# Designing a minibinder against a phasin domain-containing protein

The target was a phasin domain-containing protein from unclassified Deltaproteobacteria.

Target sequence, possibly a single domain: MYNNEMTKKMIKAHKASFENGFNAVVMLQEHTVKAVDNVMKQLPWIPAESRSIINDWHGIYKKYTGDFKEAASENYSRLEKMLTSGIDVLKATKQ

Starting binder: SPKKKKRKKLIKKIIKKIKKKLKKFTDDEGKKGAKKLRKALDEIKEKVDDGEDIDVLDLLYRLAEAFVKNNIPAAHLGIILDVIENA

Here is the predicted structure of the unmutated complex.
């Protein structure tokens, strides 16, 4: 539990896995929304309000997931910087 | 030793501040992550109380390990990193 180099490698792997998994989920969600929209266009008895609700939900989903990714990306960067560049500063303030 | 006592006091202060911030999560996933990080913080505090000499960098590495091993979302780490950056 005290292998600092292994911990840094695990963080980099965790970041890459998050980025790849997140991009795949976003792509799947975009394809799903487009597929639903295409089906609804072929069913003219479906009210415009139903399509508007789906589009509103999709907009909310995009903002939420975008904010989530931005926060995660920023925090990965902060953590990596503190572990690599902040070590000497942190040790100096602890002396 | 005076330096060891000063480090112990600082580390316990940082742990206390982080635990206070972890209470602010309201979503289910955030609460789940906060419980796992609180457990890790309690274990670190026990080691400090038992005499282990832990500095802020050691604390950060142990928290980073808990973060990765428990698959805690990185989006939830901001408040913890804020405490450490301002210590």
């Amino acid at each position: 539990m005290y292998n600092n180099e292994m911990t840094k490698k695990m963080i980099k792997a965790h970041k890459a896995s998050f980025e790849n998994g997140f991009n795949a989920v976003v792509m799947l969600q975009e394809h799903t929304v487009k597929a639903v929209d295409n089906v609804m266009k072929q069913l003219p008895w479906i009210p415009a309000e139903s399509r508007s609700i789906i589009n509103d939900w999709h907009g909310i989903y995009k903002k939420y997931t975008g904010d989530f990714k931005e926060a995660a990306s920023e925090n990965y960067s902060r953590l990596e910087k503190m572990l690599t560049s902040g070590i000497d500063v942190l040790k100096a303030t602890k002396q | 030793s005076p330096k060891k006592k000063k480090r112990k006091k600082l580390i316990k202060k940082i742990i206390k501040k982080i635990k206070k911030k972890l209470k602010k999560f309201t979503d289910d996933e955030g609460k789940k992550g906060a419980k796992k990080l609180r457990k890790a913080l309690d274990e670190i505090k026990e080691k400090v109380d038992d005499g282990e000499d832990i500095d802020v960098l050691d604390l950060l590495y142990r928290l980073a390990e808990a973060f990765v091993k428990n698959n805690i979302p990185a989006a939830h780490l901001g408040i913890i990193l804020d405490v450490i950056e301002n210590a």

All structures and binding outcomes described here were computed, and none were measured.

## Helices 3 and 4

The first variant was p.Lys24Glu/p.Glu43Lys/p.Phe67Tyr. Binder Lys24 and Glu43, in helices 1 and 2, had no lasting target contact, while Phe67 in helix 3 rested against target His14 and Tyr76. Computed binding was about unchanged, so the starting design remained the current lead. Tyr67 kept the same partners, suggesting that either aromatic ring suited this site.

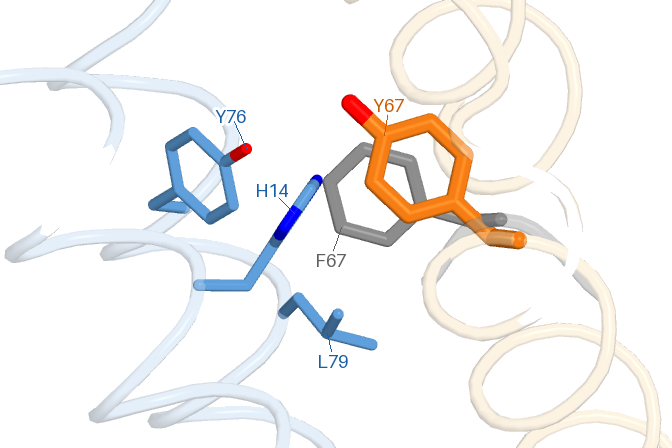
The p.Phe67Tyr edit, with the old side chain gray, the new one orange, and target His14, Tyr76 and Leu79 blue. Here and below, any dashes link polar atoms that lie close in one sampled model; only those that persist from model to model count as bonds in the text.

In p.Ile72Ser/p.Gly78Ala/p.Glu85Arg, the binder's loop residue Ile72 had grazed target His14. In helix 4, Gly78 had brushed target Asn75 and Arg78, and Glu85 had touched Met82 and formed a salt bridge with Arg78. Computed binding went down. No reliable pose emerged, but placing arginine opposite target Arg78 plausibly turned attraction into repulsion.

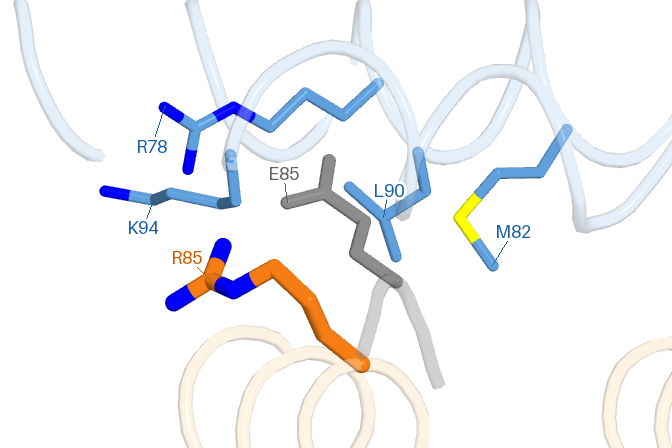
The p.Glu85Arg edit with target Arg78 and Met82.

Next came p.Leu57Met/p.Pro73Phe/p.Gly78Tyr. Binder Leu57 in helix 3 had contacted target Ile87 and Leu90, loop residue Pro73 had no steady partner, and Gly78 lay near target Asn75 and Arg78. This was a far poorer predicted binder. It could not be placed confidently; crowding at position 78 or a loosened loop may have contributed.

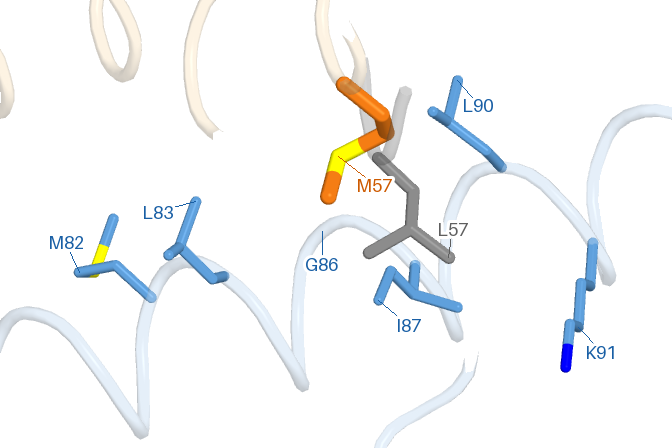
The p.Leu57Met edit with target Leu83, Ile87 and Leu90.

The variant p.Asp55Thr/p.Ala75Val changed a binder loop residue without steady contacts and a helix 4 alanine that met target Phe68. Predicted binding held level. Val75 only skimmed target Asn75, while binder Val56 and Ile84 gained contact with target Ile87, so gains and losses may have cancelled.

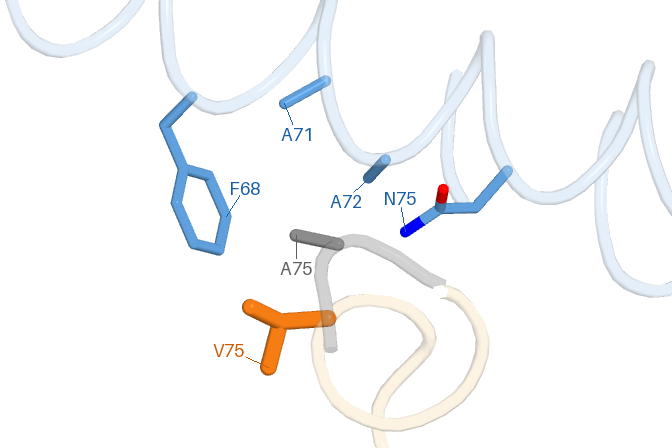
The p.Ala75Val edit with target Phe68, Ala72 and Asn75.

Before p.Val56Ala/p.Tyr61Val/p.Ala74Pro, binder Val56 had grazed target Lys94. Tyr61, also in helix 3, had contacted target Asn4, Thr7, Lys8, Leu83 and Ile87, hydrogen bonding to the Leu83 backbone. Ala74 in helix 4 had met target Ala72 and Tyr76, with a backbone hydrogen bond to Asn75. Computed binding hardly moved. The pose shifted, bringing Val61 to target Tyr2 and extending Pro74's contacts to target Phe18, which perhaps compensated for the lost tyrosine.

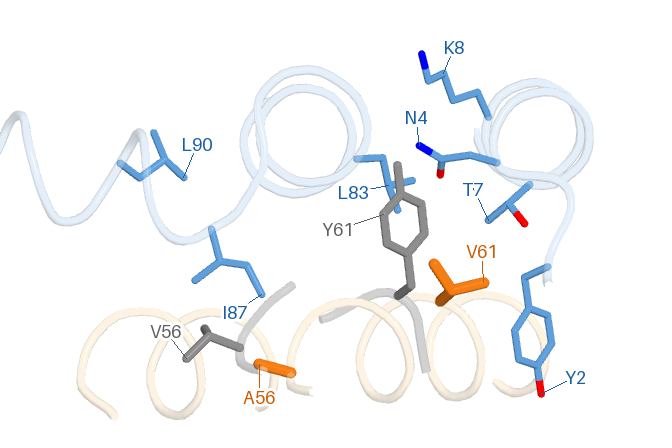
The p.Val56Ala/p.Tyr61Val edits with target Tyr2, Asn4, Leu83 and Ile87.

The edits p.Ile11Lys/p.Leu77Glu/p.Ile84Tyr were also made on the starting design. Binder Ile11 in helix 1 had no steady target contact; in helix 4, Leu77 lay against target Asn75 and Leu79, and Ile84 against Met82. They were predicted to weaken binding greatly. No dependable pose resulted, though burying a carboxylate beside target Leu79 would probably be costly.

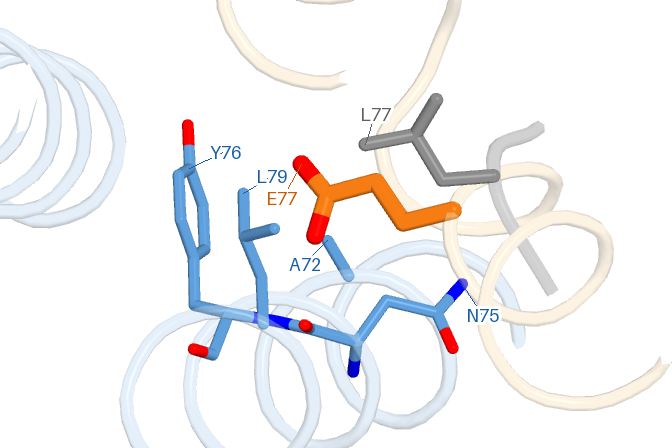
The p.Leu77Glu edit overlaid on the earlier pose, with target Asn75 and Leu79.

## The target's N-terminal region and the neighboring helical surface

The variant p.Tyr61Ile/p.Phe67Trp/p.Ala74Ile revisited binder Tyr61, which bridged target residues including Asn4 and Leu83; Phe67, against target His14 and Tyr76; and Ala74, against target Ala72, Asn75 and Tyr76. Computed binding went up, and this became the current lead. Ile61 met target Asn3 and Asn4, Trp67 additionally reached target Ile11, and Ile74 added target Phe68 while losing its hydrogen bond. Larger nonpolar side chains at 67 and 74 probably covered the surface more fully, although no edit was tested alone.

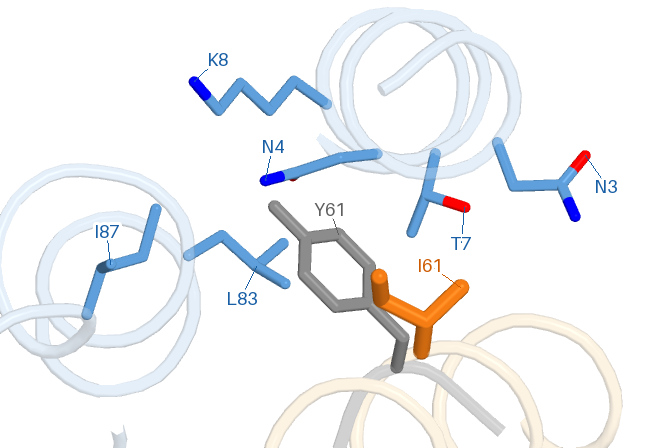
The p.Tyr61Ile edit with target Asn3, Asn4, Leu83 and Ile87.

On that background came p.Leu57Gly/p.Glu65Trp/p.Ile84Leu. Binder Leu57 now only brushed target Asn4, Leu83 and Ile87. Glu65 in helix 3 hydrogen bonded to target Thr7 and touched Met10, and Ile84 met target Met82. The result was a far better predicted binder and became the current lead. Trp65 lay across target Tyr2, Met6, Thr7 and Met10, still hydrogen bonding to Thr7. Binder Lys69 and Ile74 gained hydrogen bonds to target Tyr2 and Asn75, respectively. Gly57 and Leu84 found no new partners, making the indole, with its broad face and polar NH, the likeliest contributor.

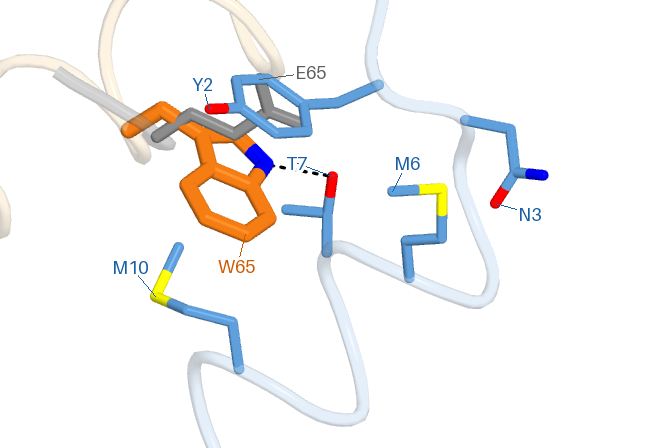
The p.Glu65Trp edit with target Tyr2, Met6, Thr7 and Met10.

In p.Val56Ala/p.Leu77Ile, binder Val56 had lacked a steady partner, and Leu77 had contacted target Asn75 and Leu79. Predicted binding was similar, and neither edit was kept. Ala56 reached target Leu90, while Ile77 retained leucine's partners, suggesting tolerance for a similar aliphatic shape.

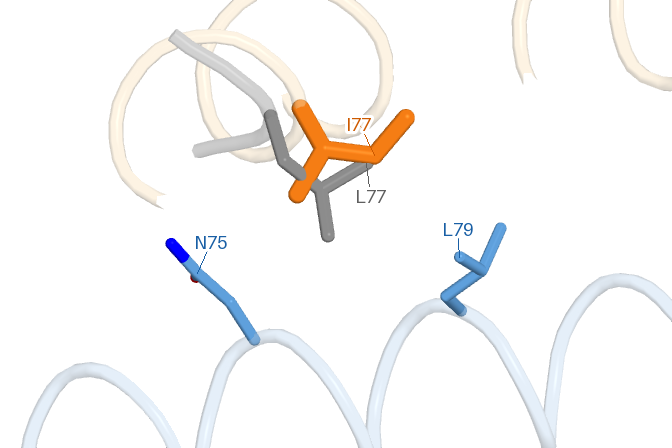
The p.Leu77Ile edit with target Asn75 and Leu79.

The edits p.Asp53Asn/p.Val68Leu/p.Glu85Arg replaced a binder loop residue without steady contacts, a helix 3 valine against target Met10 and His14, and the glutamate paired with target Arg78. Computed binding went down sharply, leaving no trustworthy pose. Charge reversal was again a plausible cause, and the longer leucine may also have fitted poorly.

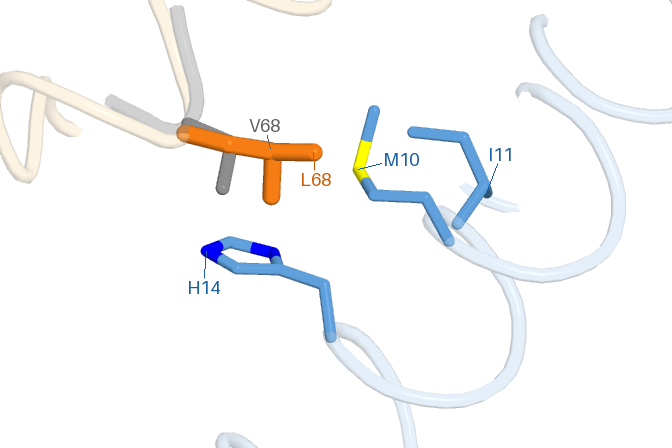
The p.Val68Leu edit overlaid on the earlier pose, with target Met10, Ile11 and His14.

With p.Trp65Glu/p.Gly78Gln, the binder exchanged the indole covering target Tyr2, Met6, Thr7 and Met10, and the glycine near target Asn75 and Arg78. The pair was predicted to weaken binding substantially. Glu65 merely grazed target Tyr2 and Met10, and the hydrogen bonds from binder Lys69 and Ile74 disappeared. Gln78 hydrogen bonded to target Asn75, apparently too little to offset these losses.

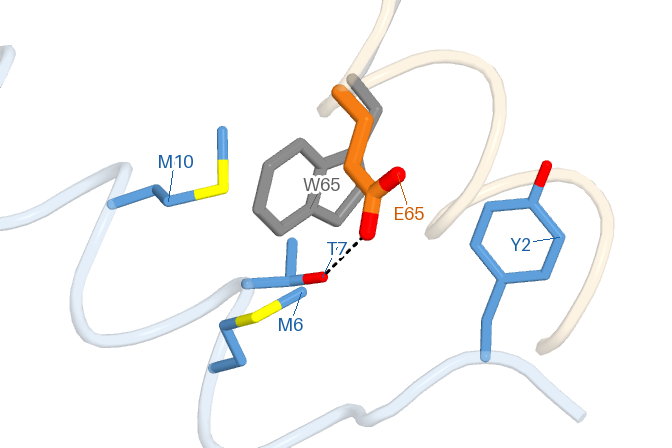
The p.Trp65Glu edit with target Tyr2, Met6, Thr7 and Met10.

## Around target Arg78 and Leu79

In p.Asp55Glu/p.Leu81Met, binder Asp55 had skimmed target Leu90, and Leu81 in helix 4 had rested on target Asn75, Arg78 and Leu79. Computed binding stayed about the same, and the current lead stood. Glu55 formed a salt bridge with target Lys94, and flexible Met81 traded target Asn75 for Met82. Salt bridges compete with water, which may explain why the new one brought no evident gain.

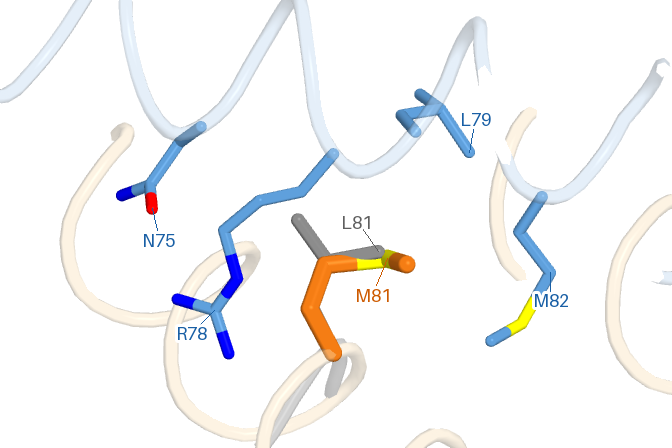
The p.Leu81Met edit with target Asn75, Arg78, Leu79 and Met82.

The variant p.Gly57Ile/p.Trp65Leu/p.Asp82Trp altered binder Gly57 near target Ile87, Trp65 on the target's N-terminal patch, and Asp82, a helix 4 salt bridge partner of target Arg78. It was a much poorer predicted binder. Its pose was uncertain, but removing both the indole at 65 and the carboxylate at 82 offered a likely explanation.

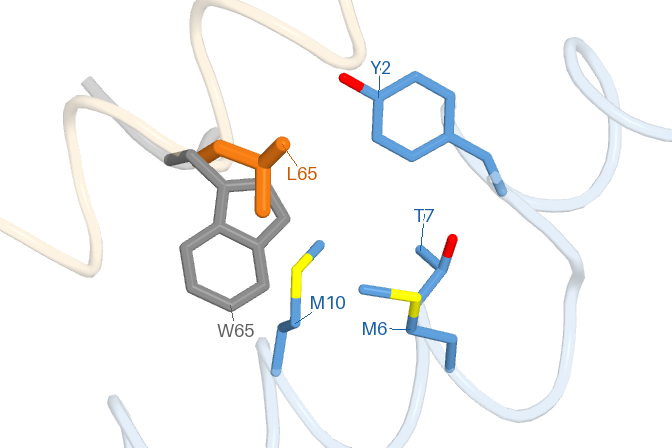
The p.Trp65Leu edit with target Tyr2, Met6, Thr7 and Met10.

Before p.Trp67Leu/p.Leu81Phe/p.Glu85Asp, binder Trp67 had contacted target Ile11, His14 and Tyr76, while binder Leu81 and Glu85 met the target stretch from Asn75 to Met82. Computed binding went down steeply, with no reliable placement. Reduced coverage at 67, a rigid ring at 81 and a shorter acid at 85 could each have mattered.

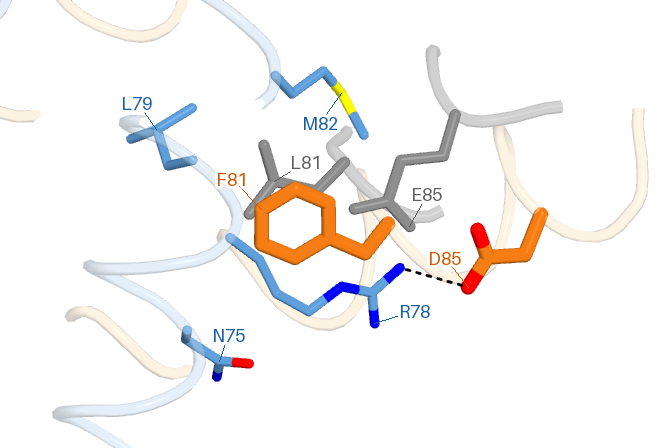
The p.Leu81Phe/p.Glu85Asp edits with target Asn75, Arg78, Leu79 and Met82.

The edits p.Ile61Met/p.Leu81Trp/p.Glu85Tyr changed the same helix 4 pair, along with binder Ile61, which touched target Tyr2 and Asn4. They were predicted to weaken binding severely. No convincing pose was found; the aromatic rings may have crowded target Arg78 and Leu79, and tyrosine could not supply glutamate's charge.

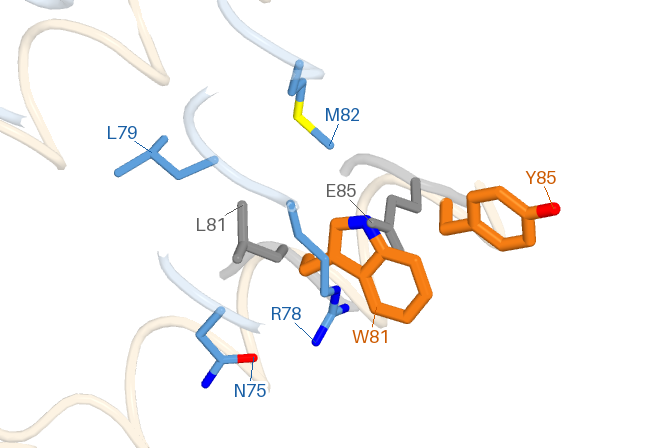
The p.Leu81Trp/p.Glu85Tyr edits overlaid on the earlier pose, with target Arg78, Leu79 and Met82.

## Toward the target's C-terminus

In p.Ile11Val/p.Leu60Val, binder Ile11 had no steady target partner, and Leu60 in helix 3 had lain against target Leu79, Met82 and Leu83. Computed binding went up, making this the current lead. Val11 remained off the interface, while Val60 met target Met82 and Ile87. Binder Lys6 and Leu10 reached target Gln95 and Lys94, respectively, and binder Asp55 formed a salt bridge with target Lys91. The smaller side chains may have let the target's C-terminal end settle closer.

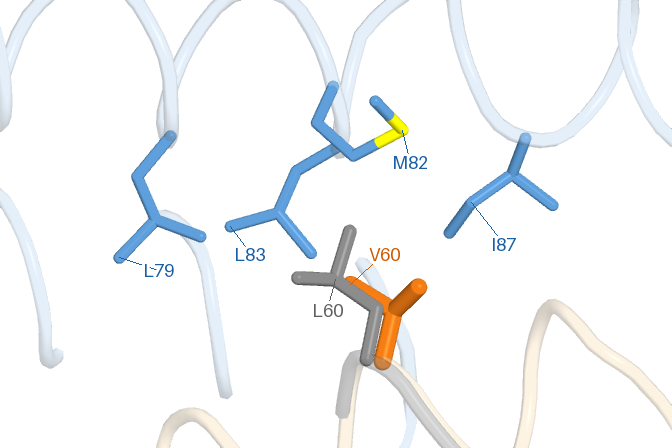
The p.Leu60Val edit with target Leu79, Met82, Leu83 and Ile87.

The variant p.Val56Leu/p.Ile61Met/p.Leu77Glu replaced binder Val56, against target Leu90; Ile61, against target Tyr2, Asn3 and Asn4; and Leu77, against target Asn75 and Leu79. It proved a far poorer predicted binder. Its contacts could not be assigned confidently, but a charge beside target Leu79 was again a plausible cause.

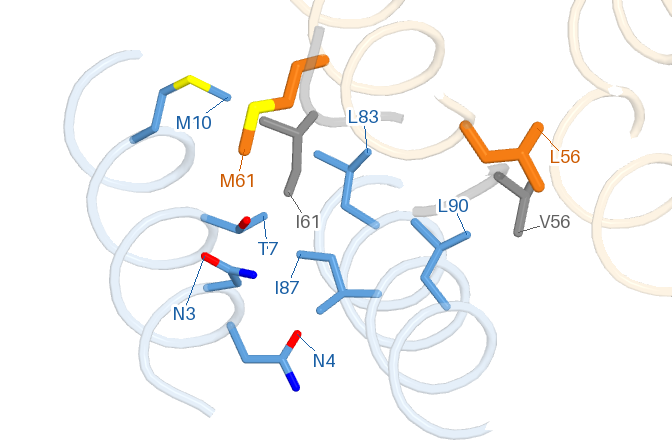
The p.Val56Leu/p.Ile61Met edits with target Asn3, Asn4, Ile87 and Leu90.

## The whole interface

The best design, a far better predicted binder than the start and one with a confidently modelled interface, carried p.Ile11Val/p.Leu57Gly/p.Leu60Val/p.Tyr61Ile/p.Glu65Trp/p.Phe67Trp/p.Ala74Ile/p.Ile84Leu.

Final binder: SPKKKKRKKLVKKIIKKIKKKLKKFTDDEGKKGAKKLRKALDEIKEKVDDGEDIDVGDLVIRLAWAWVKNNIPIAHLGIILDVLENA

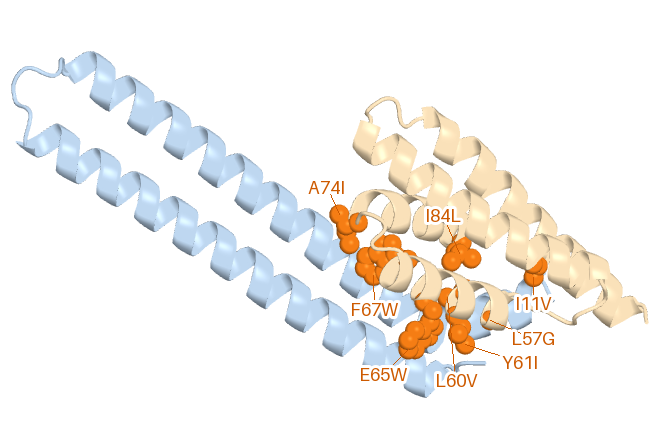
The final complex, with the target pale blue, the binder pale orange, and side chains differing from the start as orange spheres.

The predictions favored broad nonpolar coverage by binder helices 3 and 4: tryptophan at 65 over target Tyr2, Thr7 and Met10, tryptophan at 67 against target Ile11, His14 and Tyr76, and isoleucine at 74 reaching target Phe68. Modest aliphatic side chains suited binder positions 60, 61, 68, 77, 81 and 84, while binder Asp82 and Glu85 complemented target Arg78.

The predictions disfavored variants that put a charge at binder position 77 or an aromatic ring at 81, enlarged Gly78, or replaced Trp65, Asp82 or Glu85. Because edits always came in groups, these preferences remained inferences, but together they favored large rings on helix 3 and aliphatic side chains flanked by acids on helix 4.